Q: How does a binder grip a helical surface where nonpolar side chains lie among acids and arginines? It has to cover the greasy parts without stranding a charge. The target is a putative pterin-4-alpha-carbinolamine dehydratase from Actinomycetota, and the binder is a nanobody.

Target: MRRGWRTRGTRSDYLSDALAVLGGWTQDGVQLKRVLLCDDSQHADLTERIKVAADTLHVRPQINRTDGHTQILLGTPDGDPITDGDVTLAARIEDAYRTVVGPH

Starting nanobody: QVKLEESGGGLVQAGRSLRLSCAASEHNLNDLSMGWFRQAPGKERESVAVIRRYSGRTSYADSVKGRFTISRDNAKKTLYLQMNSLKPEDTAVYYCAALHVPPGYTLSWGQGTQVTVSS

Predicted complex (target, then binder):
């Protein structure tokens, strides 16, 4: 089953549109990906902030450190649909990044 | 909920320019992520350009990069889309969208403005 941030149905269209307006999130297979430039200390701070937000939202993002960036994946490798919680977390991640790194 | 109203659409020859406007009820556009979407007949709505809240960082669809520019004027509470070097494939209804974020999120849409590009 092919998946991505674009899904079917009225609720799925709303979630996809919200992510598009939020910006910065791209499709990586069946998951959504965000890649954020930051140093090691910023990565640690960002990771902690994301984990707190994710716990509150009952969402389990994948967070990795790669080559001067923090990589965040939303959704599951088996392609479960993106949820309201995923979109809310994506927005919280953008706010956390701004707090950690400053205006961008 | 933010109230949005688009204007500036019309019929234009290929190679020419148009500027779309989106008047917003919110008094501080910096608190909104905003964007332009378009929908051509028989096609799905697609994102065209986005400007992010606070930073003002912009993103564009590949098909419009270098030709379209999104901007905002907070004093006028207006989002703009400058569309240069228009092509027939740019023909669509253009929609303004705004995302008001945390503690939850709310996506608001305008009613749309028609852009028709003749060859």
């Amino acid at each position: 089953m092919r998946r991505g941030w674009r899904t079917r149905g009225t609720r799925s269209d709303y979630l996809s549109d919200a992510l598009a307006v939020l910006g910065g999130w791209t499709q990586d297979g069946v998951q959504l990906k965000r890649v954020l430039l930051c140093d090691d200390s910023q990565h640690a701070d960002l990771t902690e902030r994301i984990k707190v937000a994710a716990d509150t939202l009952h969402v389990r993002p994948q967070i990795n450190r790669t080559d001067g960036h923090t990589q965040i994946l939303l959704g599951t490798p088996d392609g479960d649909p993106i949820t309201d919680g995923d979109v809310t977390l994506a927005a919280r991640i953008e706010d956390a990044y701004r707090t950690v790194v400053g205006p961008h | 909920q933010v109230k949005l109203e688009e204007s500036g659409g019309g019929l234009v020859q290929a190679g020419r320019s148009l500027r779309l406007s989106c008047a917003a009820s919110e008094h501080n556009l910096n608190d909104l992520s905003m964007g332009w979407f378009r929908q051509a007949p028989g096609k799905e709505r697609e994102s065209v350009a986005v400007i992010r809240r606070y930073s003002g960082r912009t993103s564009y669809a590949d098909s419009v990069k270098g030709r379209f520019t999104i901007s905002r004027d907070n004093a006028k509470k207006t989002l703009y889309l400058q569309m240069n070097s228009l092509k027939p494939e740019d023909t669509a209804v253009y929609y303004c969208a705004a995302l008001h974020v945390p503690p939850g999120y709310t996506l608001s849409w305008g009613q749309g403005t028609q852009v028709t590009v003749s060859s």

A: The starting model lays CDR3 across target Y14, A18 and their neighbors, while binder R45 and R53 form salt bridges with target D17 and D95. All structures and outcomes here are computed, not measured. Numbering runs sequentially along each chain, with no antibody scheme. Substitutions are always in the binder, and each step is compared with the parent sequence, the best design so far.

Q: After S33T, how well does the nanobody bind?

A: Much less well, the prediction says. S33 in CDR1 rests against target V21, and with threonine the binder cannot be placed reliably. Branching so near the backbone may fit poorly here.

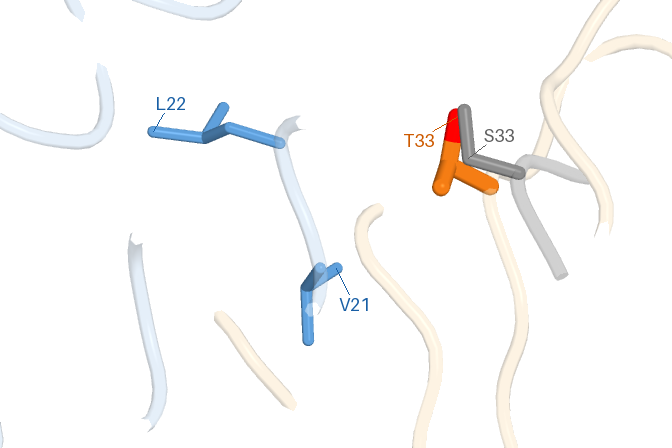
S33T beside target V21 and L22, with the old side chain gray, the new one orange and target residues blue. The close-ups each come from a single predicted structure, whose polar contacts are dashed; the description keeps to bonds found in a majority of the models.

Q: Does Y105V/L107W help or harm?

A: It is predicted to harm binding. In CDR3, Y105 covers target Y14, A18, V87 and T88 and hydrogen-bonds to D84, while L107 lies against target Y14, D17 and A18. The variant has no dependable pose. Valine may leave a gap, or tryptophan may crowd the helix.

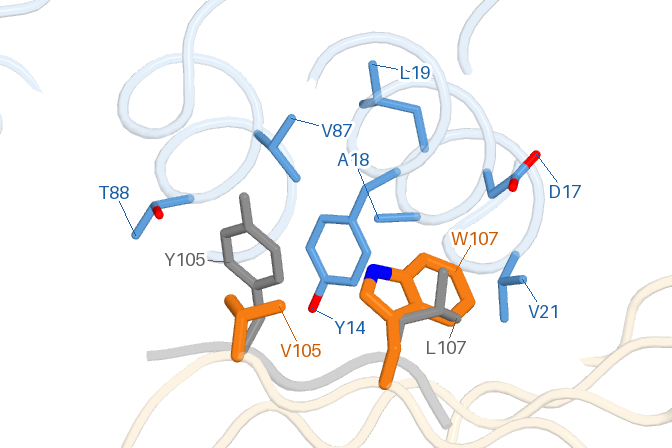
Y105V/L107W laid onto the parent pose, near target Y14, A18, V87 and T88.

Q: Will P103D let the binder engage more strongly?

A: No, weaker binding is expected. P103 in CDR3 has a backbone hydrogen bond with target R92, and the variant's placement is uncertain. An acid near arginine looks attractive, but proline's restraint on the loop may matter more.

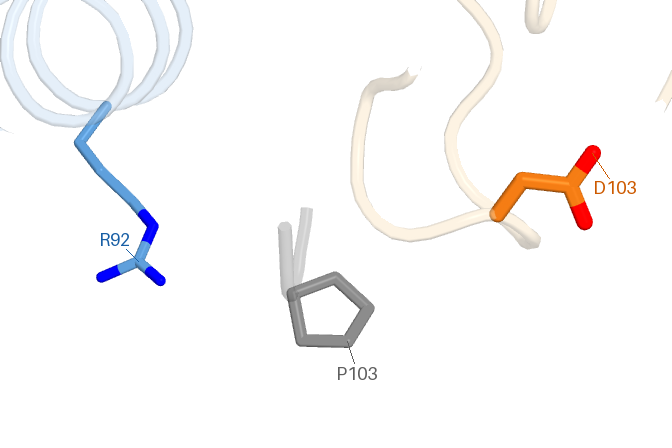
P103D laid onto the parent pose, beside target R92.

Q: How does binding fare after R52W/Y105Q?

A: It is predicted to be far worse. R52 in CDR2 touches target G23 and sits near the like-charged target R34. Tryptophan removes that charge but adds bulk, while glutamine gives up the ring at binder position 105. No reliable complex emerges, and either substitution could be responsible.

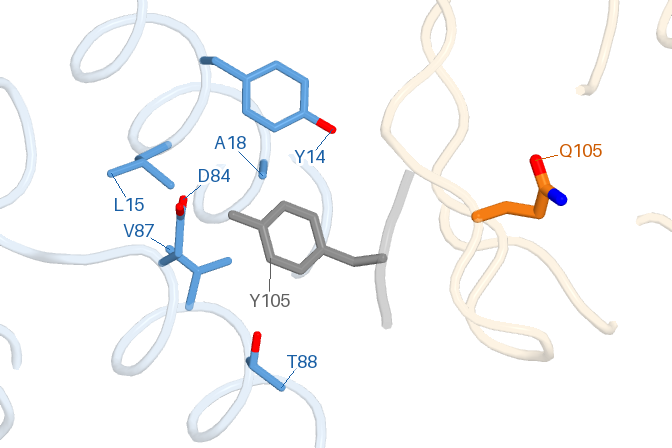
Y105Q laid onto the parent pose, among target Y14, A18, D84 and V87.

Q: Tell me plainly whether A97G helps or harms.

A: It harms predicted binding. A97, at the base of CDR3, only grazes target V21, yet glycine leaves the docking unresolved. So slight a contact explains little; added backbone flexibility is one possibility.

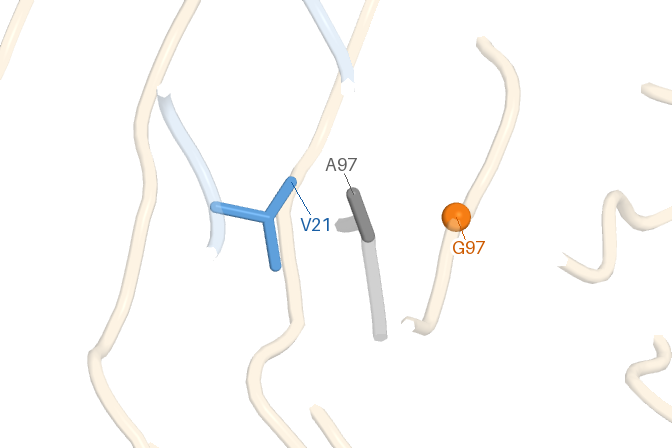
A97G near target V21.

Q: Will R52S/L107W strengthen the hold?

A: No, the modelled hold is far weaker, with no trustworthy pose. The pair replaces the arginine beside target G23 and the leucine against target Y14, D17 and A18. L107W appears in another losing pair, which casts suspicion on its bulk without isolating it.

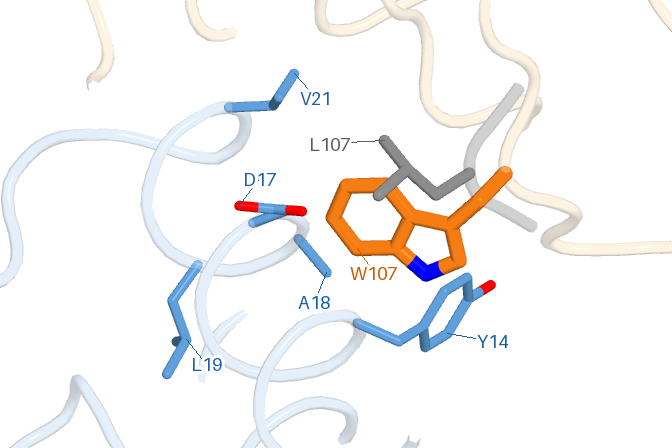
L107W laid onto the parent pose, against target Y14, D17, A18 and V21.

Q: After R52T/R57S, how well does it bind?

A: Better, by prediction, so this becomes the parent sequence. Binder T52 just brushes target L22 and G23, position 57 has no steady contact before or after, and binder Y105 loses target T88. Less repulsion from target R34 may contribute. However, the losing R52W and R52S pairs also remove that charge, and neither substitution here is tested alone.

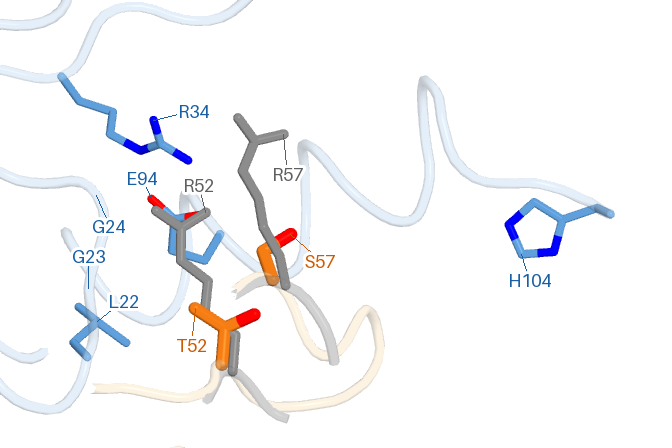
R52T/R57S with target L22, G23 and R34.

Q: Is V50I/A98M a help or a harm?

A: A harm, as computed. Binder I50 meets target V21 just as valine does, while M98 loses alanine's faint touch on that residue. The binder shifts, and its S33 loses both contact with target L22 and a hydrogen bond to that backbone. The extra volume may unseat it.

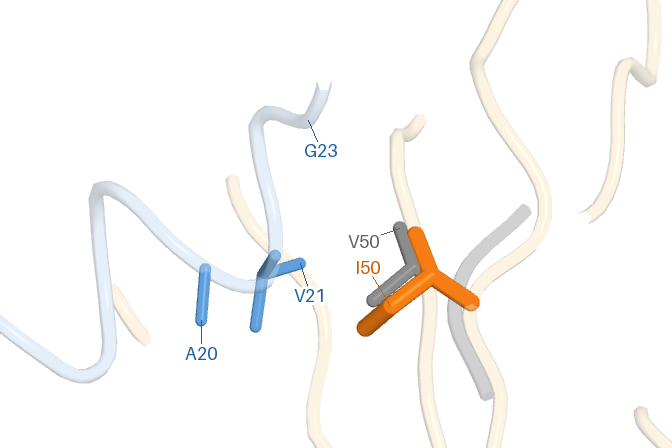
V50I near target A20, V21 and G23.

Q: Will S33F let it engage more strongly?

A: Yes, far more strongly in the prediction, and F33 is carried forward. Serine contacts target V21 and L22; phenylalanine gives up the backbone hydrogen bond but spans target L22, A91 and E94. The ring plausibly fills space that neither serine nor threonine can reach.

The pose also moves. Binder Y54 trades target R98 for D95, binder V101 gains target T88, and binder R53 approaches target R92. The hydrogen bonds from binder P103 and Y105 disappear, apparently an affordable loss.

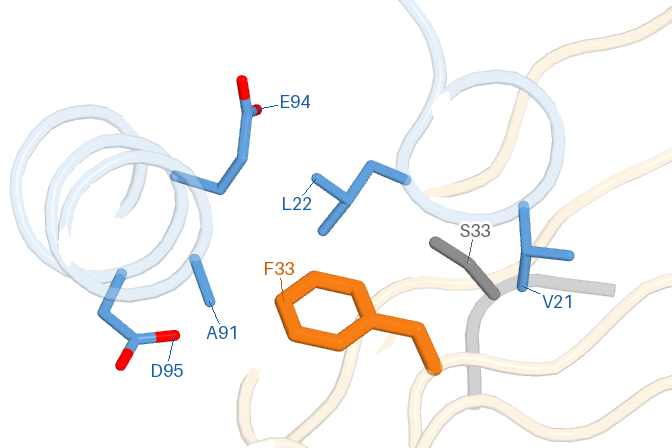
S33F among target V21, L22, A91, E94 and D95.

Q: Where does L99Y/T106Y leave binding?

A: Far weaker, according to the model. In CDR3, L99 nestles against target A18, V21 and L22, while T106 hardly reaches target Y14. The variant finds no convincing placement. Tyrosine may be too large and polar for the leucine's niche, though T106Y could share the blame.

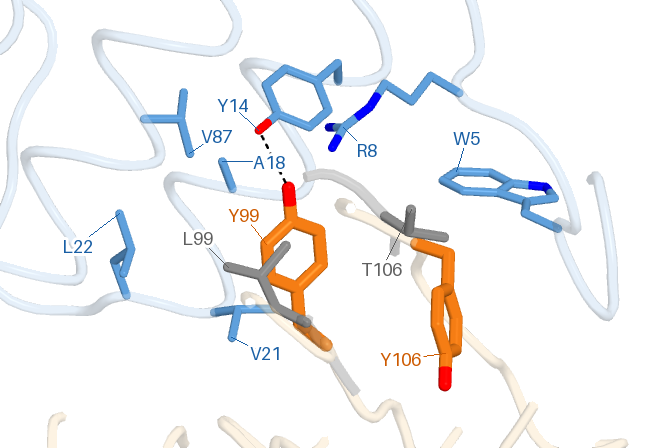
L99Y/T106Y with target Y14, A18, V21 and L22.

Q: Does P102L/G104D help or harm?

A: It greatly harms predicted binding. Binder P102 has a backbone hydrogen bond with target T88, whereas leucine merely skims target R92. Binder D104 loses glycine's light contact with target D84 and T88. Binder Y54 and V101 also lose contacts, although Y105 regains its hydrogen bond. A reshaped loop or an acid near target D84 could be the cause.

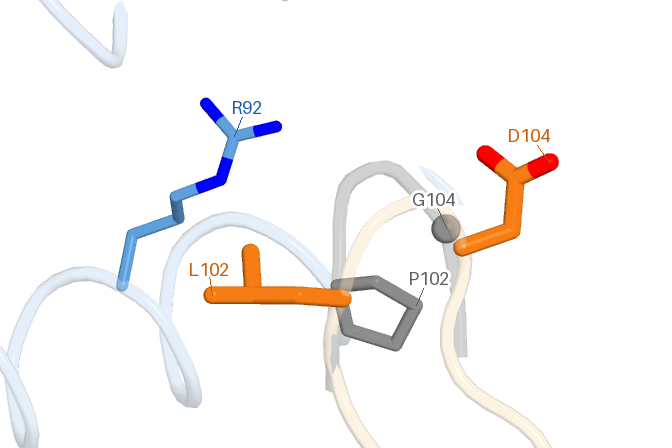
P102L/G104D near target R92, with the old binder laid onto the new pose.

Q: Will Y105F make the engagement stronger?

A: Yes, stronger binding is expected, and F105 joins the parent sequence. The ring keeps target Y14, A18, D84 and V87, and exchanges target R11 for L15. The tyrosine has no hydrogen bond to target D84 in the parent's pose, so shedding its hydroxyl probably costs little and suits the nonpolar neighbors.

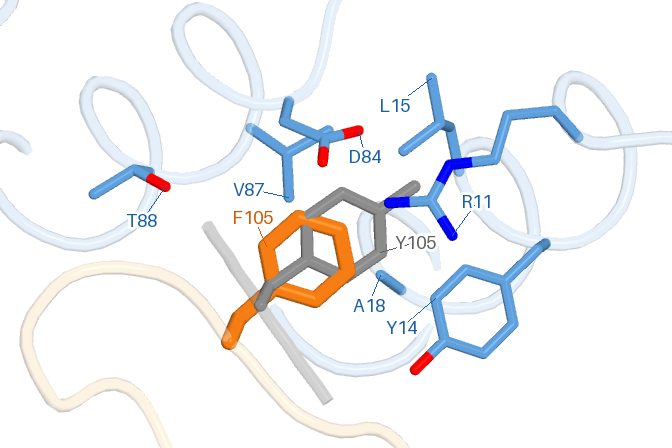
Y105F among target R11, Y14, L15, A18, D84 and V87.

Q: After F33S/V101T, how well does it bind?

A: Much less well, as modelled. Binder position 33 retreats from target L22, A91 and E94 to V21, and binder T101 keeps target A91 but loses T88. Binder P103 recovers its hydrogen bond, evidently without compensating. Losing the ring is a likely cost, though the more polar threonine may add to it.

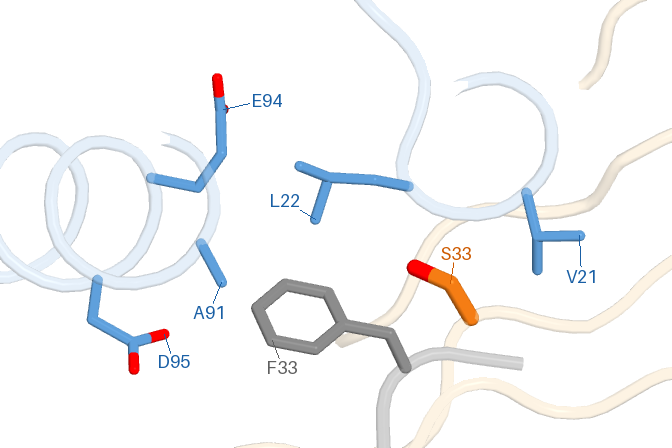
F33S with target V21, L22, A91 and E94.

Q: Plainly, does M34L/R53S help or harm?

A: The predicted harm is large. Binder position 34 scarcely meets target V21 with either side chain. In CDR2, serine gives up the salt bridge from R53 to target D95, and binder S55 loses target R98. The missing bridge seems the likelier cause, but M34L is not cleared.

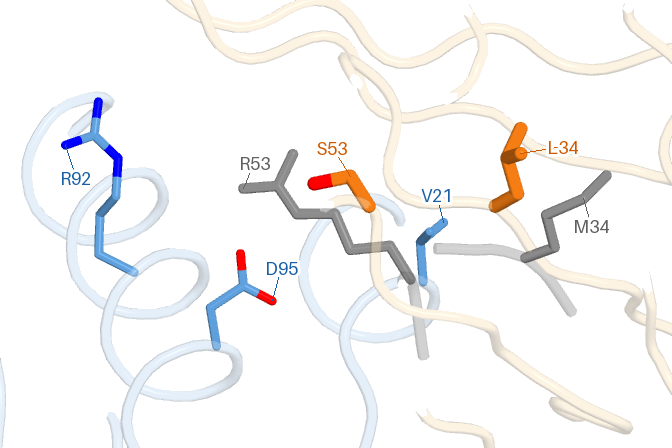
M34L/R53S with target V21, R92 and D95.

Q: Will F33S/H100S tighten the grip?

A: No, the computed grip is far weaker. Binder position 100 has no lasting target contact either way. Serine at 33 again abandons target L22, A91 and E94 for V21, and the pose shifts. Together with S33F alone, this points to the ring.

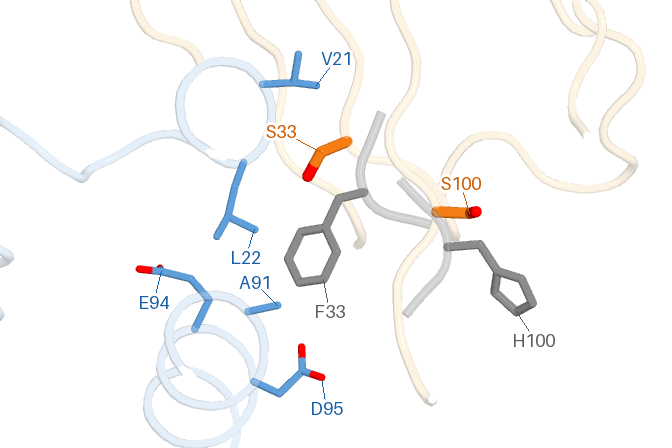
F33S/H100S with target V21, L22, A91 and E94.

Q: How well does it bind with R53N?

A: Far less well, the prediction says. Asparagine only brushes target D95 and R98, and the salt bridge is gone. Binder Y54 also loses target D95, and binder S57 its hydrogen bond to target R98. This lone substitution suggests that arginine's reach and charge outweigh any repulsion from target R92.

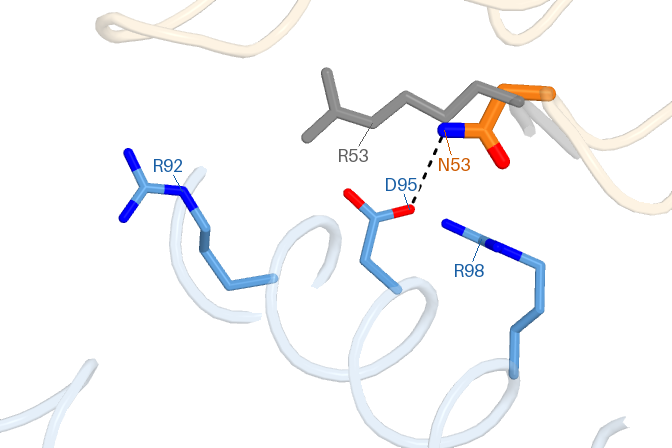
R53N beside target R92, D95 and R98.

Q: Does P103E/L107F help or harm?

A: It harms modelled binding. Binder F107 keeps leucine's contacts and adds target W5 and V21. Binder Y95 and A97 gain target G4 and W5, while binder W109 loses target D17. Position 103 has no steady contact before or after. These contacts do not explain the decline; losing proline's rigidity might.

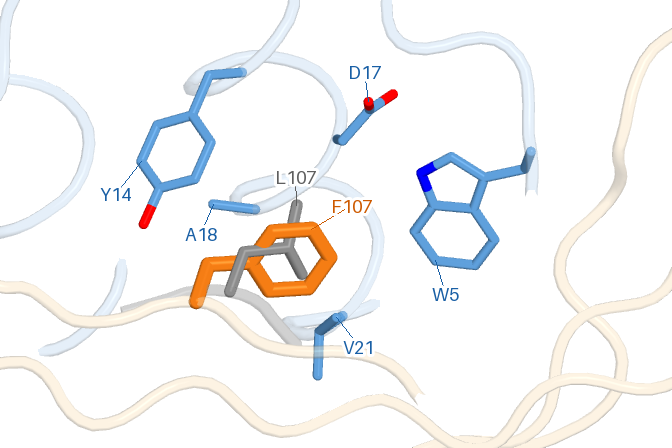
L107F among target W5, Y14, D17, A18 and V21.

Q: Will R53P let the binder engage more strongly?

A: No, far weaker binding is predicted. Proline makes only glancing contact with target R98 and cannot pair with target D95. Binder Y54 and S57 lose the same interactions as with asparagine, so the missing arginine probably matters beyond any backbone strain.

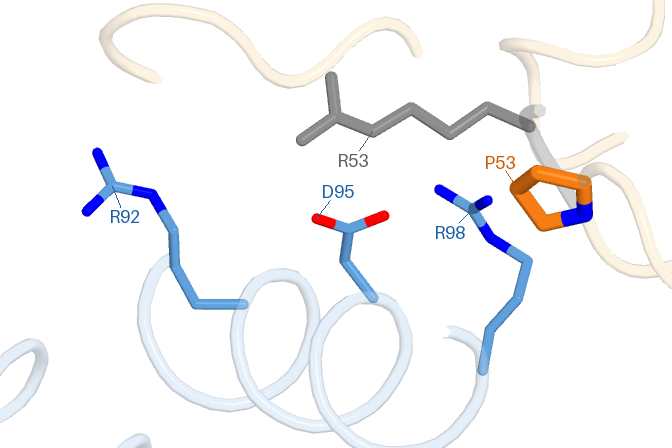
R53P beside target R92, D95 and R98.

Q: Which design comes out best overall?

A: The one carrying S33F/R52T/R57S/Y105F. It is predicted to bind far better than the start, and its interface is modelled with confidence.

Its sequence: QVKLEESGGGLVQAGRSLRLSCAASEHNLNDLFMGWFRQAPGKERESVAVITRYSGSTSYADSVKGRFTISRDNAKKTLYLQMNSLKPEDTAVYYCAALHVPPGFTLSWGQGTQVTVSS

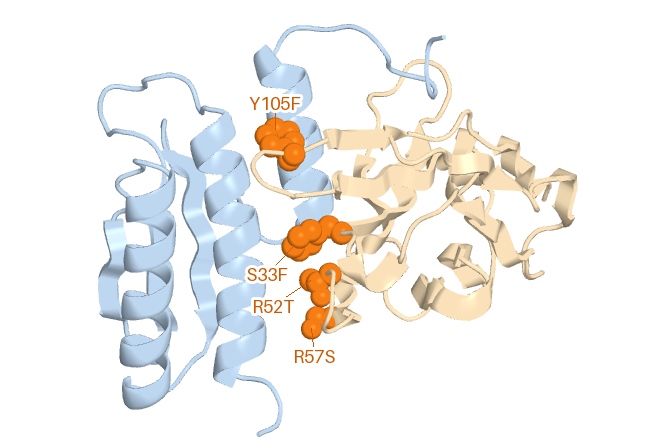
The whole final complex, with the target pale blue, the binder pale orange and side chains that differ from the start as orange spheres.

Q: What does this target want from a binder?

A: The predictions favor nonpolar cover for its helices, flanked by matched charges. Single substitutions give the clearest support to phenylalanine at binder position 33, spanning target L22, A91 and E94; phenylalanine at 105, against target Y14, L15, A18 and V87; and arginine at 53, paired with target D95. Small, neutral T52 and S57 are favored as a pair over the binder's original arginines.

The modelled interface also rests on binder L99, V101 and L107, medium-sized aliphatic residues lying along the helices. The framework takes part too, with F37 and V50 against target V21, and R45 and W109 at target D17.

The predictions disfavor serine or threonine at binder position 33, short neutral replacements for R53, and glycine at 97. They also go against variants that replace the CDR3 prolines, remove the ring at 105, or put aromatics at 99 or 107, although most of that evidence comes from paired substitutions. Added bulk appears to pay only where there is room for it, and extra contacts alone do not ensure better predicted binding.